Nanobody variants against the GTP-binding protein EngB

The starting design is a nanobody (VHH) that sits against helices, loops and a strand of the probable GTP-binding protein EngB from bacteria, using all three CDRs and part of its framework. All structures and binding outcomes here come from computation, not from measurement.

Target: MKVKFLGSFFEEFPPPDYPEVVFVGRSNVGKSSLLNMVVGSKVAKVSKTPGRTRAVNYFLLDKKLYLVDVPGYGYAKVGREEMEKWRKMMERYFKERKDNIKMAFLLIDAVAGVQPLDEQMIEWFEYYGIPFTVVITKIDKASQSEIAKTLKQVKRYVGDGAIVLSSAKEGKGKKELLSRILN

Starting binder: QVQLQESGGGLVQPGGSLRLSCAASGFTSSIRALYWVRQAPGEGREWVSVIRKLDGKTYYADSVKGRFTIARDNVKNTLYLLMDSLKSDDTAVYYCAALVNDPRTGAVLFHWGQGTQVTVSS

Modelled complex:
Amino acid sequence: MKVKFLGSFFEEFPPPDYPEVVFVGRSNVGKSSLLNMVVGSKVAKVSKTPGRTRAVNYFLLDKKLYLVDVPGYGYAKVGREEMEKWRKMMERYFKERKDNIKMAFLLIDAVAGVQPLDEQMIEWFEYYGIPFTVVITKIDKASQSEIAKTLKQVKRYVGDGAIVLSSAKEGKGKKELLSRILN
Amino acid sequence: QVQLQESGGGLVQPGGSLRLSCAASGFTSSIRALYWVRQAPGEGREWVSVIRKLDGKTYYADSVKGRFTIARDNVKNTLYLLMDSLKSDDTAVYYCAALVNDPRTGAVLFHWGQGTQVTVSS
């Protein structure tokens, strides 16, 4: 798999020449580590440049698919103004790109479970008509009881078939995620 | 599979009203949201309205707010679009669509109806 970084964007996203997959989740959900496991360190490195820019990062995979890494939500105590900037950028992204999004991957931490901002994100997916799959991350850090509780929460929204269990630390879920990204 | 069939299109004068219907059949329990989408000749798709299955929450495009109403009859598995105060700009093919949980692919995916023509002409 060949990966090319196209840049960081707040608006005026790249031409909609390719279908795209987008990765979304709360800050600290393990998105950077997941991207490293699935598509390599080049994507993970860009994903780790936090705070100051808070941009939408575009990558071209195999010259035929956009991989889009959006800023995490709900992490920083940045105040109301920064949260509004993030909200406006994400609304702009979804409104402009919804017809090109092949799949959104919503990341949910196995220990933390579904949080209010995750529910809001699912509402946006349904509002904009965006196909999506839930990825439960960091299952290596969760008890079986915590995993079962989080699964029950997620199944309420997506049923059994649209859930991937993953651990970047243990390499779990890599094959399944690559299949859903590329196919 | 989910099947969607629209009806109720036709010719109407400006200022008039029309009600579109969309009958849903098949695995309707797998539906997450239902949509009306329209497309005028030579133009892109415009997402007119959506209703979520989980809580019945509705949303509308700015171009139709206050004039169009989306509604769902759970007993009949029928989606409606009540269109009032119609304008020539509302002329389009109107599609019913659904966001459906597809267990074969492990994803929530889109299904489309065949469309029904609405023409607003003086």

Numbering runs sequentially along each chain and follows no antibody scheme. In CDR1, R32 and Y35 hydrogen-bond to the target's backbone. In CDR2, R52 and K57 form salt bridges with target E126 and E123. CDR3 lies along target F132 and V158 and reaches M103 and R180. Each variant is compared with the parent sequence, meaning the best design so far.

1. Binder L109, in CDR3, only grazes target M103 and P131. Does L109V do anything to binding at all? Result: Not really; it is predicted to be neutral, and the parent sequence stays. The shorter valine still brushes target P131, and the lost touch on M103 was probably worth little.

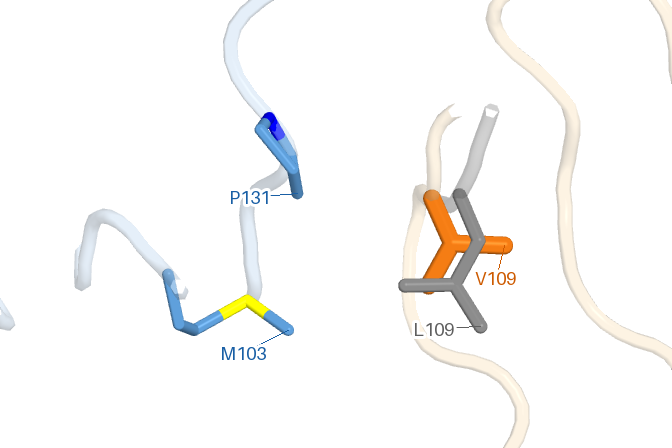
L109V beside target M103 and P131, with the old side chain in gray, the new one in orange and target residues in blue. These views use one predicted model apiece and draw its polar contacts as dashes; the description keeps to bonds found in a majority of the models.

2. Binder Y35, in CDR1, hydrogen-bonds to the backbone of target E126 and rests against E126 and G129. After Y35F, does the binder bind more or less avidly? Result: Far more avidly, the model suggests, and this variant becomes the parent sequence. Lacking the hydroxyl, F35 keeps only the contact with G129. Binder R32 settles against target E126 and gives up its bond to R156, while binder G106 gains a backbone hydrogen bond with target G161. The gain may come from this resettling, since the contacts of F35 itself do not explain it.

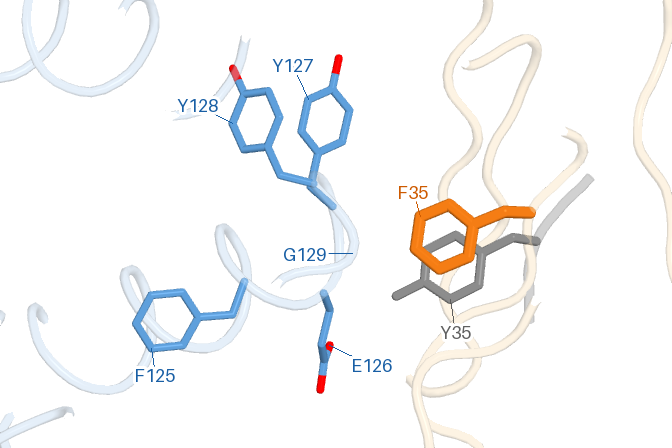
Y35F with the target stretch from F125 to G129.

3. Binder R32, in CDR1, now lies against target E126, forms a salt bridge with it and hydrogen-bonds to the backbone of Y157. Does R32K give better affinity than the parent sequence has? Result: No, predicted affinity is far poorer, and R32 stays. The model cannot place the variant reliably. Lysine keeps the charge, so arginine's broad, branched head is probably needed to engage a carboxylate and a backbone carbonyl at once.

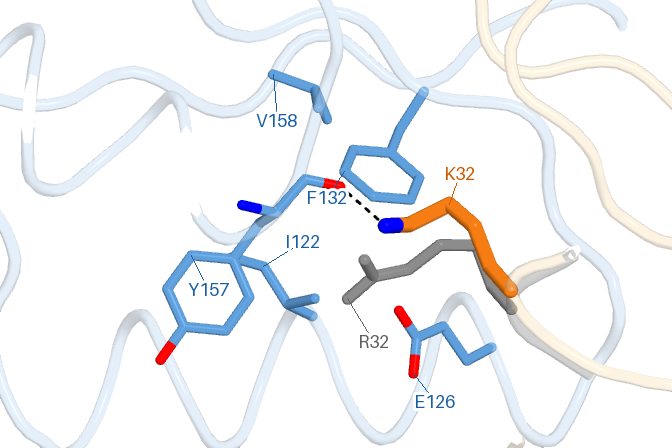
R32K among target residues including E126, Y157 and V158.

4. Binder L99, in CDR3, leans on target E126 and G129. Does L99N have any effect on binding? Result: Yes, it greatly weakens predicted binding and is dropped. No dependable bound arrangement emerges. Asparagine is close to leucine in size but polar, and its amide may shed water here without finding hydrogen-bond partners in return.

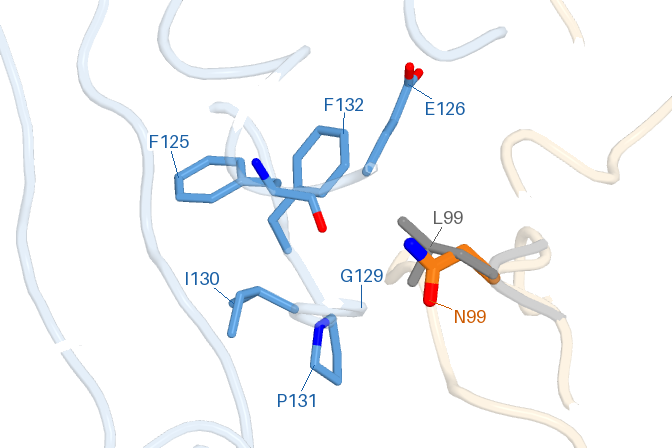
L99N laid onto the parent's pose, near target F125, E126, G129 and F132.

5. Binder V108, in CDR3, pairs its backbone with that of target F132 and nestles its side chain against F132 and V158. After V108S, is the target held more or less avidly? Result: Much less avidly, by the prediction, so valine is kept. The binder's position becomes uncertain. Serine could make the same backbone bond, which suggests that the nonpolar side chain is what secures this part of the loop.

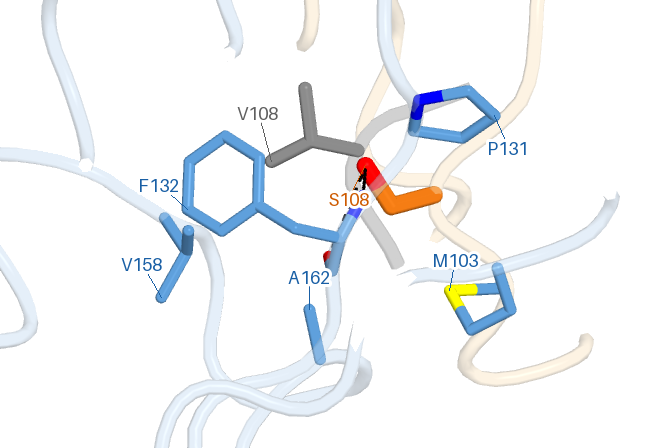
V108S with target M103, P131, F132, V158 and A162.

6. Binder G106, in CDR3, uses its backbone to hydrogen-bond with target R180 and with the backbones of G161 and A162. Does G106S improve on the affinity of the parent sequence? Result: No, computed affinity is much poorer, and glycine stays. S106 keeps only the bond to R180. Binder N101 shifts its hydrogen bond from target V158 to G159, and new contacts elsewhere, including a salt bridge from binder R45 to target D99, do not compensate. Glycine probably permits a backbone shape or close approach that even a small side chain disturbs.

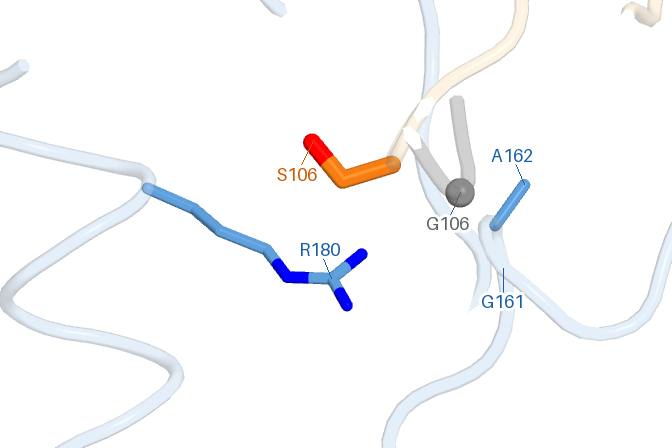
G106S beside target G161, A162 and R180.

7. Binder F110, in CDR3, rests on target G129. Does F110L change binding at all? Result: Yes, it strengthens predicted binding, and the parent sequence now carries Y35F/F110L. L110 only skims target G129 and P131. Elsewhere, binder R32 gains contact with target Y157 and framework R45 forms a salt bridge with target D99, although binder D55 comes near the like charge of target E123. The smaller side chain may let the whole nanobody seat more comfortably.

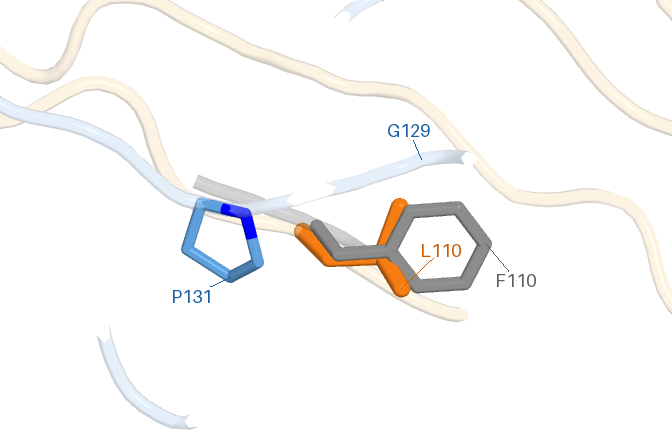
F110L next to target G129 and P131.

8. In this parent sequence, binder L109 still makes only glancing contact with target M103 and P131. After L109V in this background, does the binder bind more or less avidly? Result: Apparently neither; modelled binding looks unchanged, and leucine stays. Valine again just reaches P131, so the two nonpolar side chains seem interchangeable here.

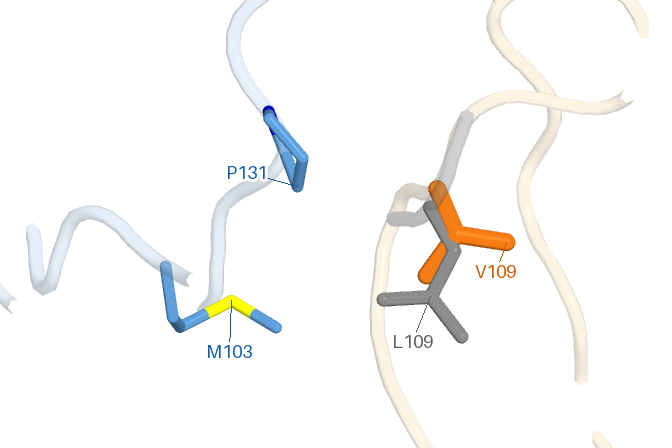
L109V with target M103 and P131.

9. Binder F35 sits against target G129. Does F35Y, which restores the starting residue, give better affinity than the parent sequence has? Result: No, predicted affinity is about equal, and F35 is retained. Tyrosine recovers its contact and backbone hydrogen bond with target E126, while binder A33 and V50 lose touch with target E126 and Y127, respectively. These changes may cancel. The large advantage of phenylalanine in variant 2 does not recur with L110 present, so it seems to depend on the surrounding sequence.

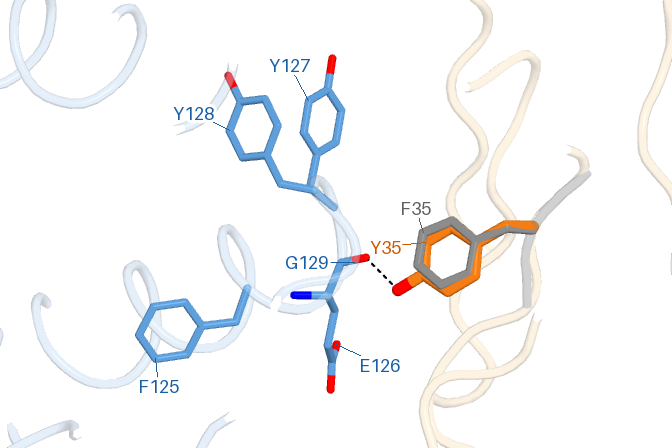
F35Y alongside target F125 through G129.

10. Binder T105, in CDR3, has only a faint contact with target R180. Does T105W do anything to binding? Result: Not really; the edit is computed to be neutral and is not kept. Tryptophan engages R180 no more closely, though binder L54 gains contact with target Y157. Position 105 probably faces mostly solvent, where added bulk has little to meet.

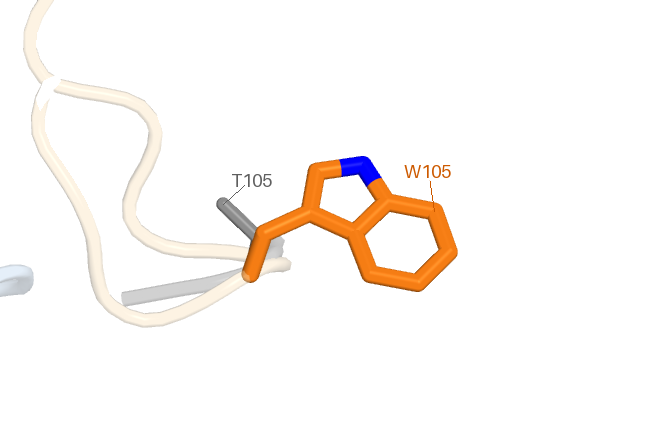
T105W, with no target residue near enough to be drawn.

11. Binder V108 still holds target F132 through the backbone and fits against F132 and V158. After V108R, does the nanobody bind more or less avidly? Result: Far less avidly, according to the model, and the edit is discarded. No trustworthy pose is found. A long, charged side chain probably suits this nonpolar patch poorly. Together with V108S, this points to a need for a compact hydrophobic residue.

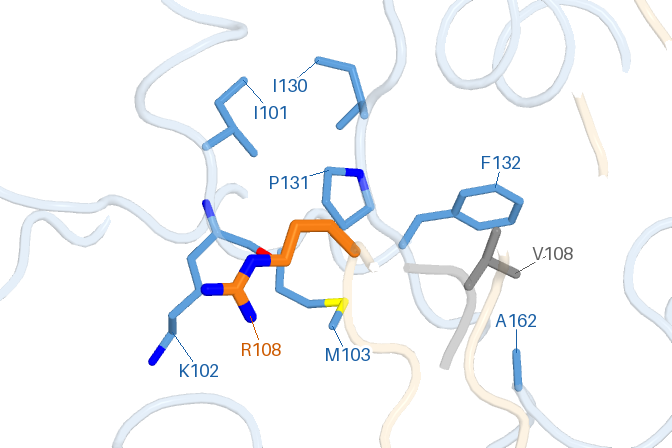
V108R laid onto the parent's pose, among target residues including M103, P131 and F132.

12. Binder L54, in CDR2, has no consistent contact with the target. Does L54R raise affinity above that of the parent sequence? Result: No, expected affinity is about the same, and L54 stays. R54 forms a salt bridge with target E123, and binder D55 is no longer close to that acid, but binder N101 loses its hydrogen bond to target V158. The trade may be even, or the bridge may be too exposed to water to add much.

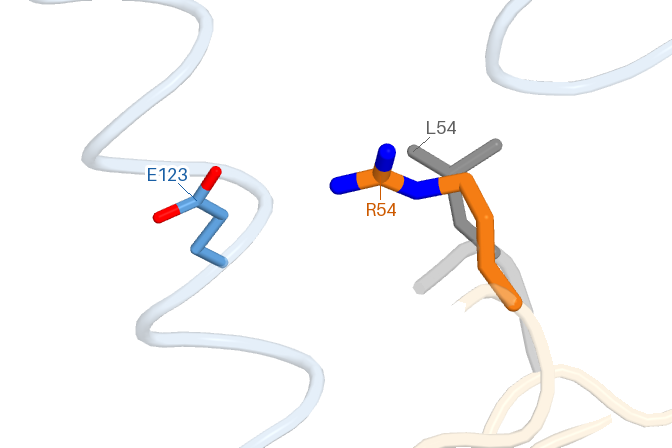
L54R with target E123.

13. Binder K57, in CDR2, forms a salt bridge with target E123. Does K57S make any difference to binding? Result: Hardly; the prediction is neutral, and the parent sequence stands. Serine hydrogen-bonds to target Y127 instead, and several contacts shift elsewhere. As in variant 12, a salt bridge to E123 does not appear decisive.

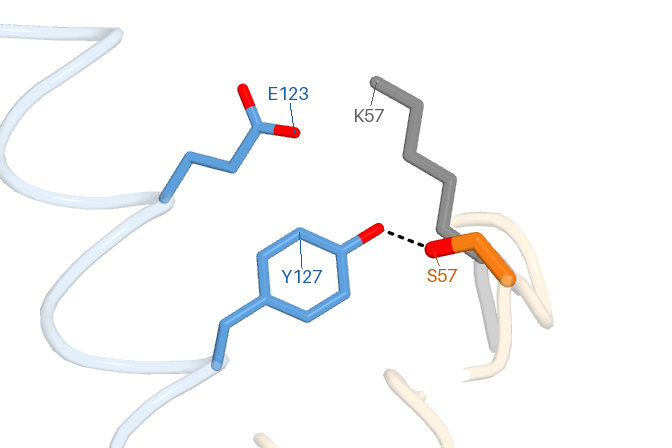
K57S near target E123 and Y127.

14. Binder N101, in CDR3, touches target V158 and hydrogen-bonds to its backbone. After N101D, is binding more or less avid? Result: Much less avid in the model, so asparagine stays. D101 makes no lasting target contact, and binder R32 and V108 lose their packing against target Y157 and V158, respectively. Aspartate cannot donate a hydrogen bond to a backbone carbonyl. Since variant 12 loses that bond without penalty, the added negative charge near the target's carbonyls is probably a large part of the cost.

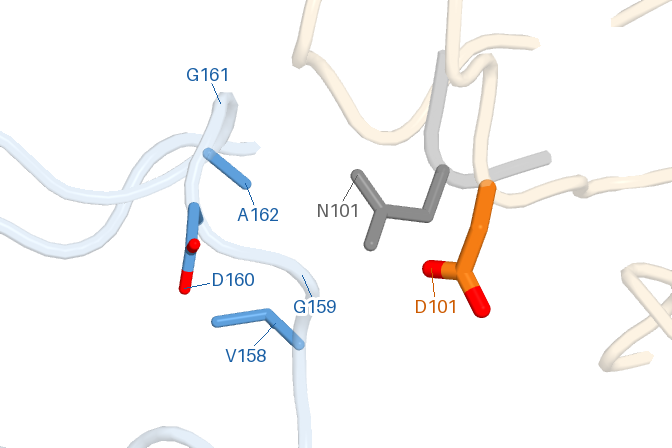
N101D beside the target stretch from V158 to A162.

15. Binder L109 lightly brushes target M103 and P131. Does L109G give better affinity than the parent sequence has? Result: No, predicted affinity is poorer, and the edit is dropped. Glycine remains just within reach of P131. Binder G106 gains a backbone bond with target A162, while binder N101 loses its bond to target V158. Because valine is tolerated here, the likely trouble is that removing the side chain leaves CDR3 too flexible.

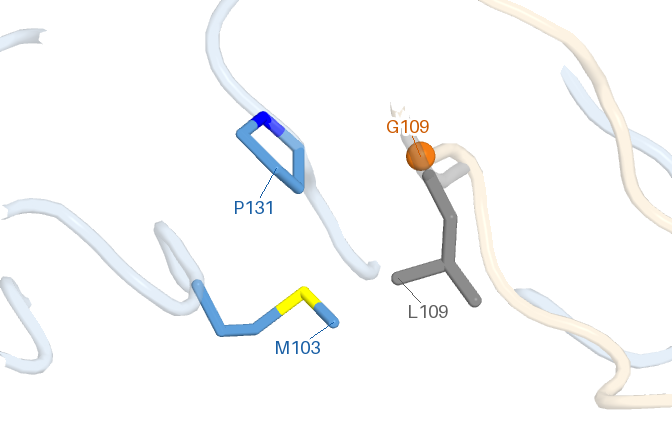
L109G near target M103 and P131.

16. Binder L110 makes slight contact with target G129 and P131. Does L110D affect binding at all? Result: Yes, it sharply weakens modelled binding, and leucine is kept. The variant has no reliable placement on the target. Leucine's sparse contacts do not explain so large a loss. Both phenylalanine and leucine support a bound pose, so a carboxylate may be costly beside this uncharged loop, or may distort CDR3.

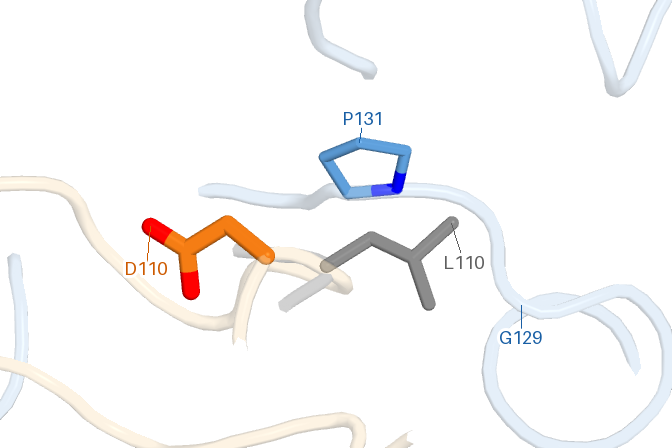
L110D with target G129 and P131.

17. Binder L99 now rests against target E126 alone. After L99F, does the binder hold the target more or less avidly? Result: Far less avidly, the computation suggests, and L99 stays. The ring touches target F125, E126 and the whole run from G129 to F132. Yet binder R32 loses its salt bridge with target E126 and its packing against E126 and Y157. The extra bulk probably displaces interactions worth more than those it adds.

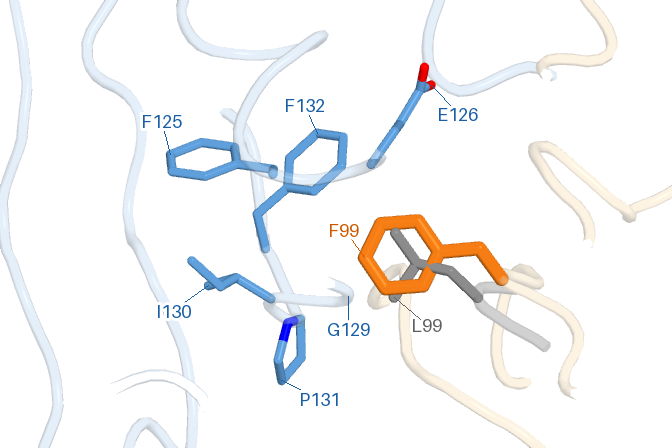
L99F with target F125, E126 and G129 through F132.

The best design overall is variant 7, which carries Y35F/F110L. It is predicted to bind far better than the starting design, and its interface is modelled with confidence.

Final binder: QVQLQESGGGLVQPGGSLRLSCAASGFTSSIRALFWVRQAPGEGREWVSVIRKLDGKTYYADSVKGRFTIARDNVKNTLYLLMDSLKSDDTAVYYCAALVNDPRTGAVLLHWGQGTQVTVSS

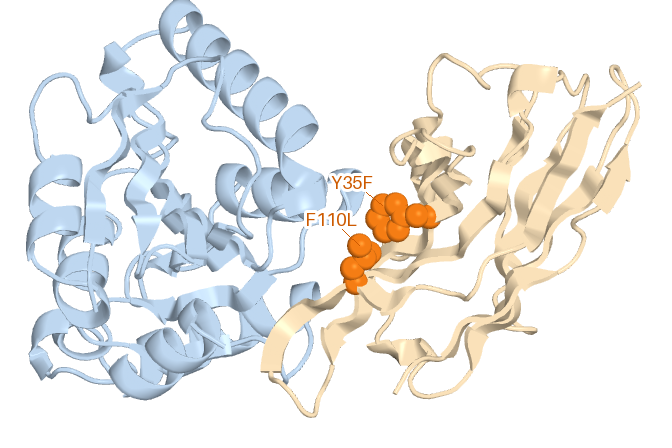
The whole final complex, with the target in pale blue, the binder in pale orange and the side chains changed by Y35F/F110L as orange spheres.

Against this target, the predictions favor an interface carried by binder R32 and a closely fitted CDR3. Arginine at 32 links target E126 to the backbone of Y157. In CDR3, they favor a medium-sized nonpolar residue at 99, a neutral hydrogen-bond donor at 101, glycine at 106 and a compact hydrophobic residue at 108, against target F132 and V158. Leucine is the best of the residues tried at binder position 110. With it in place, either phenylalanine or tyrosine serves at 35, and 109 accepts leucine or valine. Binder positions 54, 57 and 105 each tolerate the one edit tried, without gain.

The predictions disfavor lysine at binder position 32, a polar or bulky aromatic residue at 99, negative charge at 101 or 110, even a small side chain at 106, a polar or charged residue at 108, and glycine at 109. They favor preserving the fit around target E126, F132, Y157 and V158 over simply adding contacts.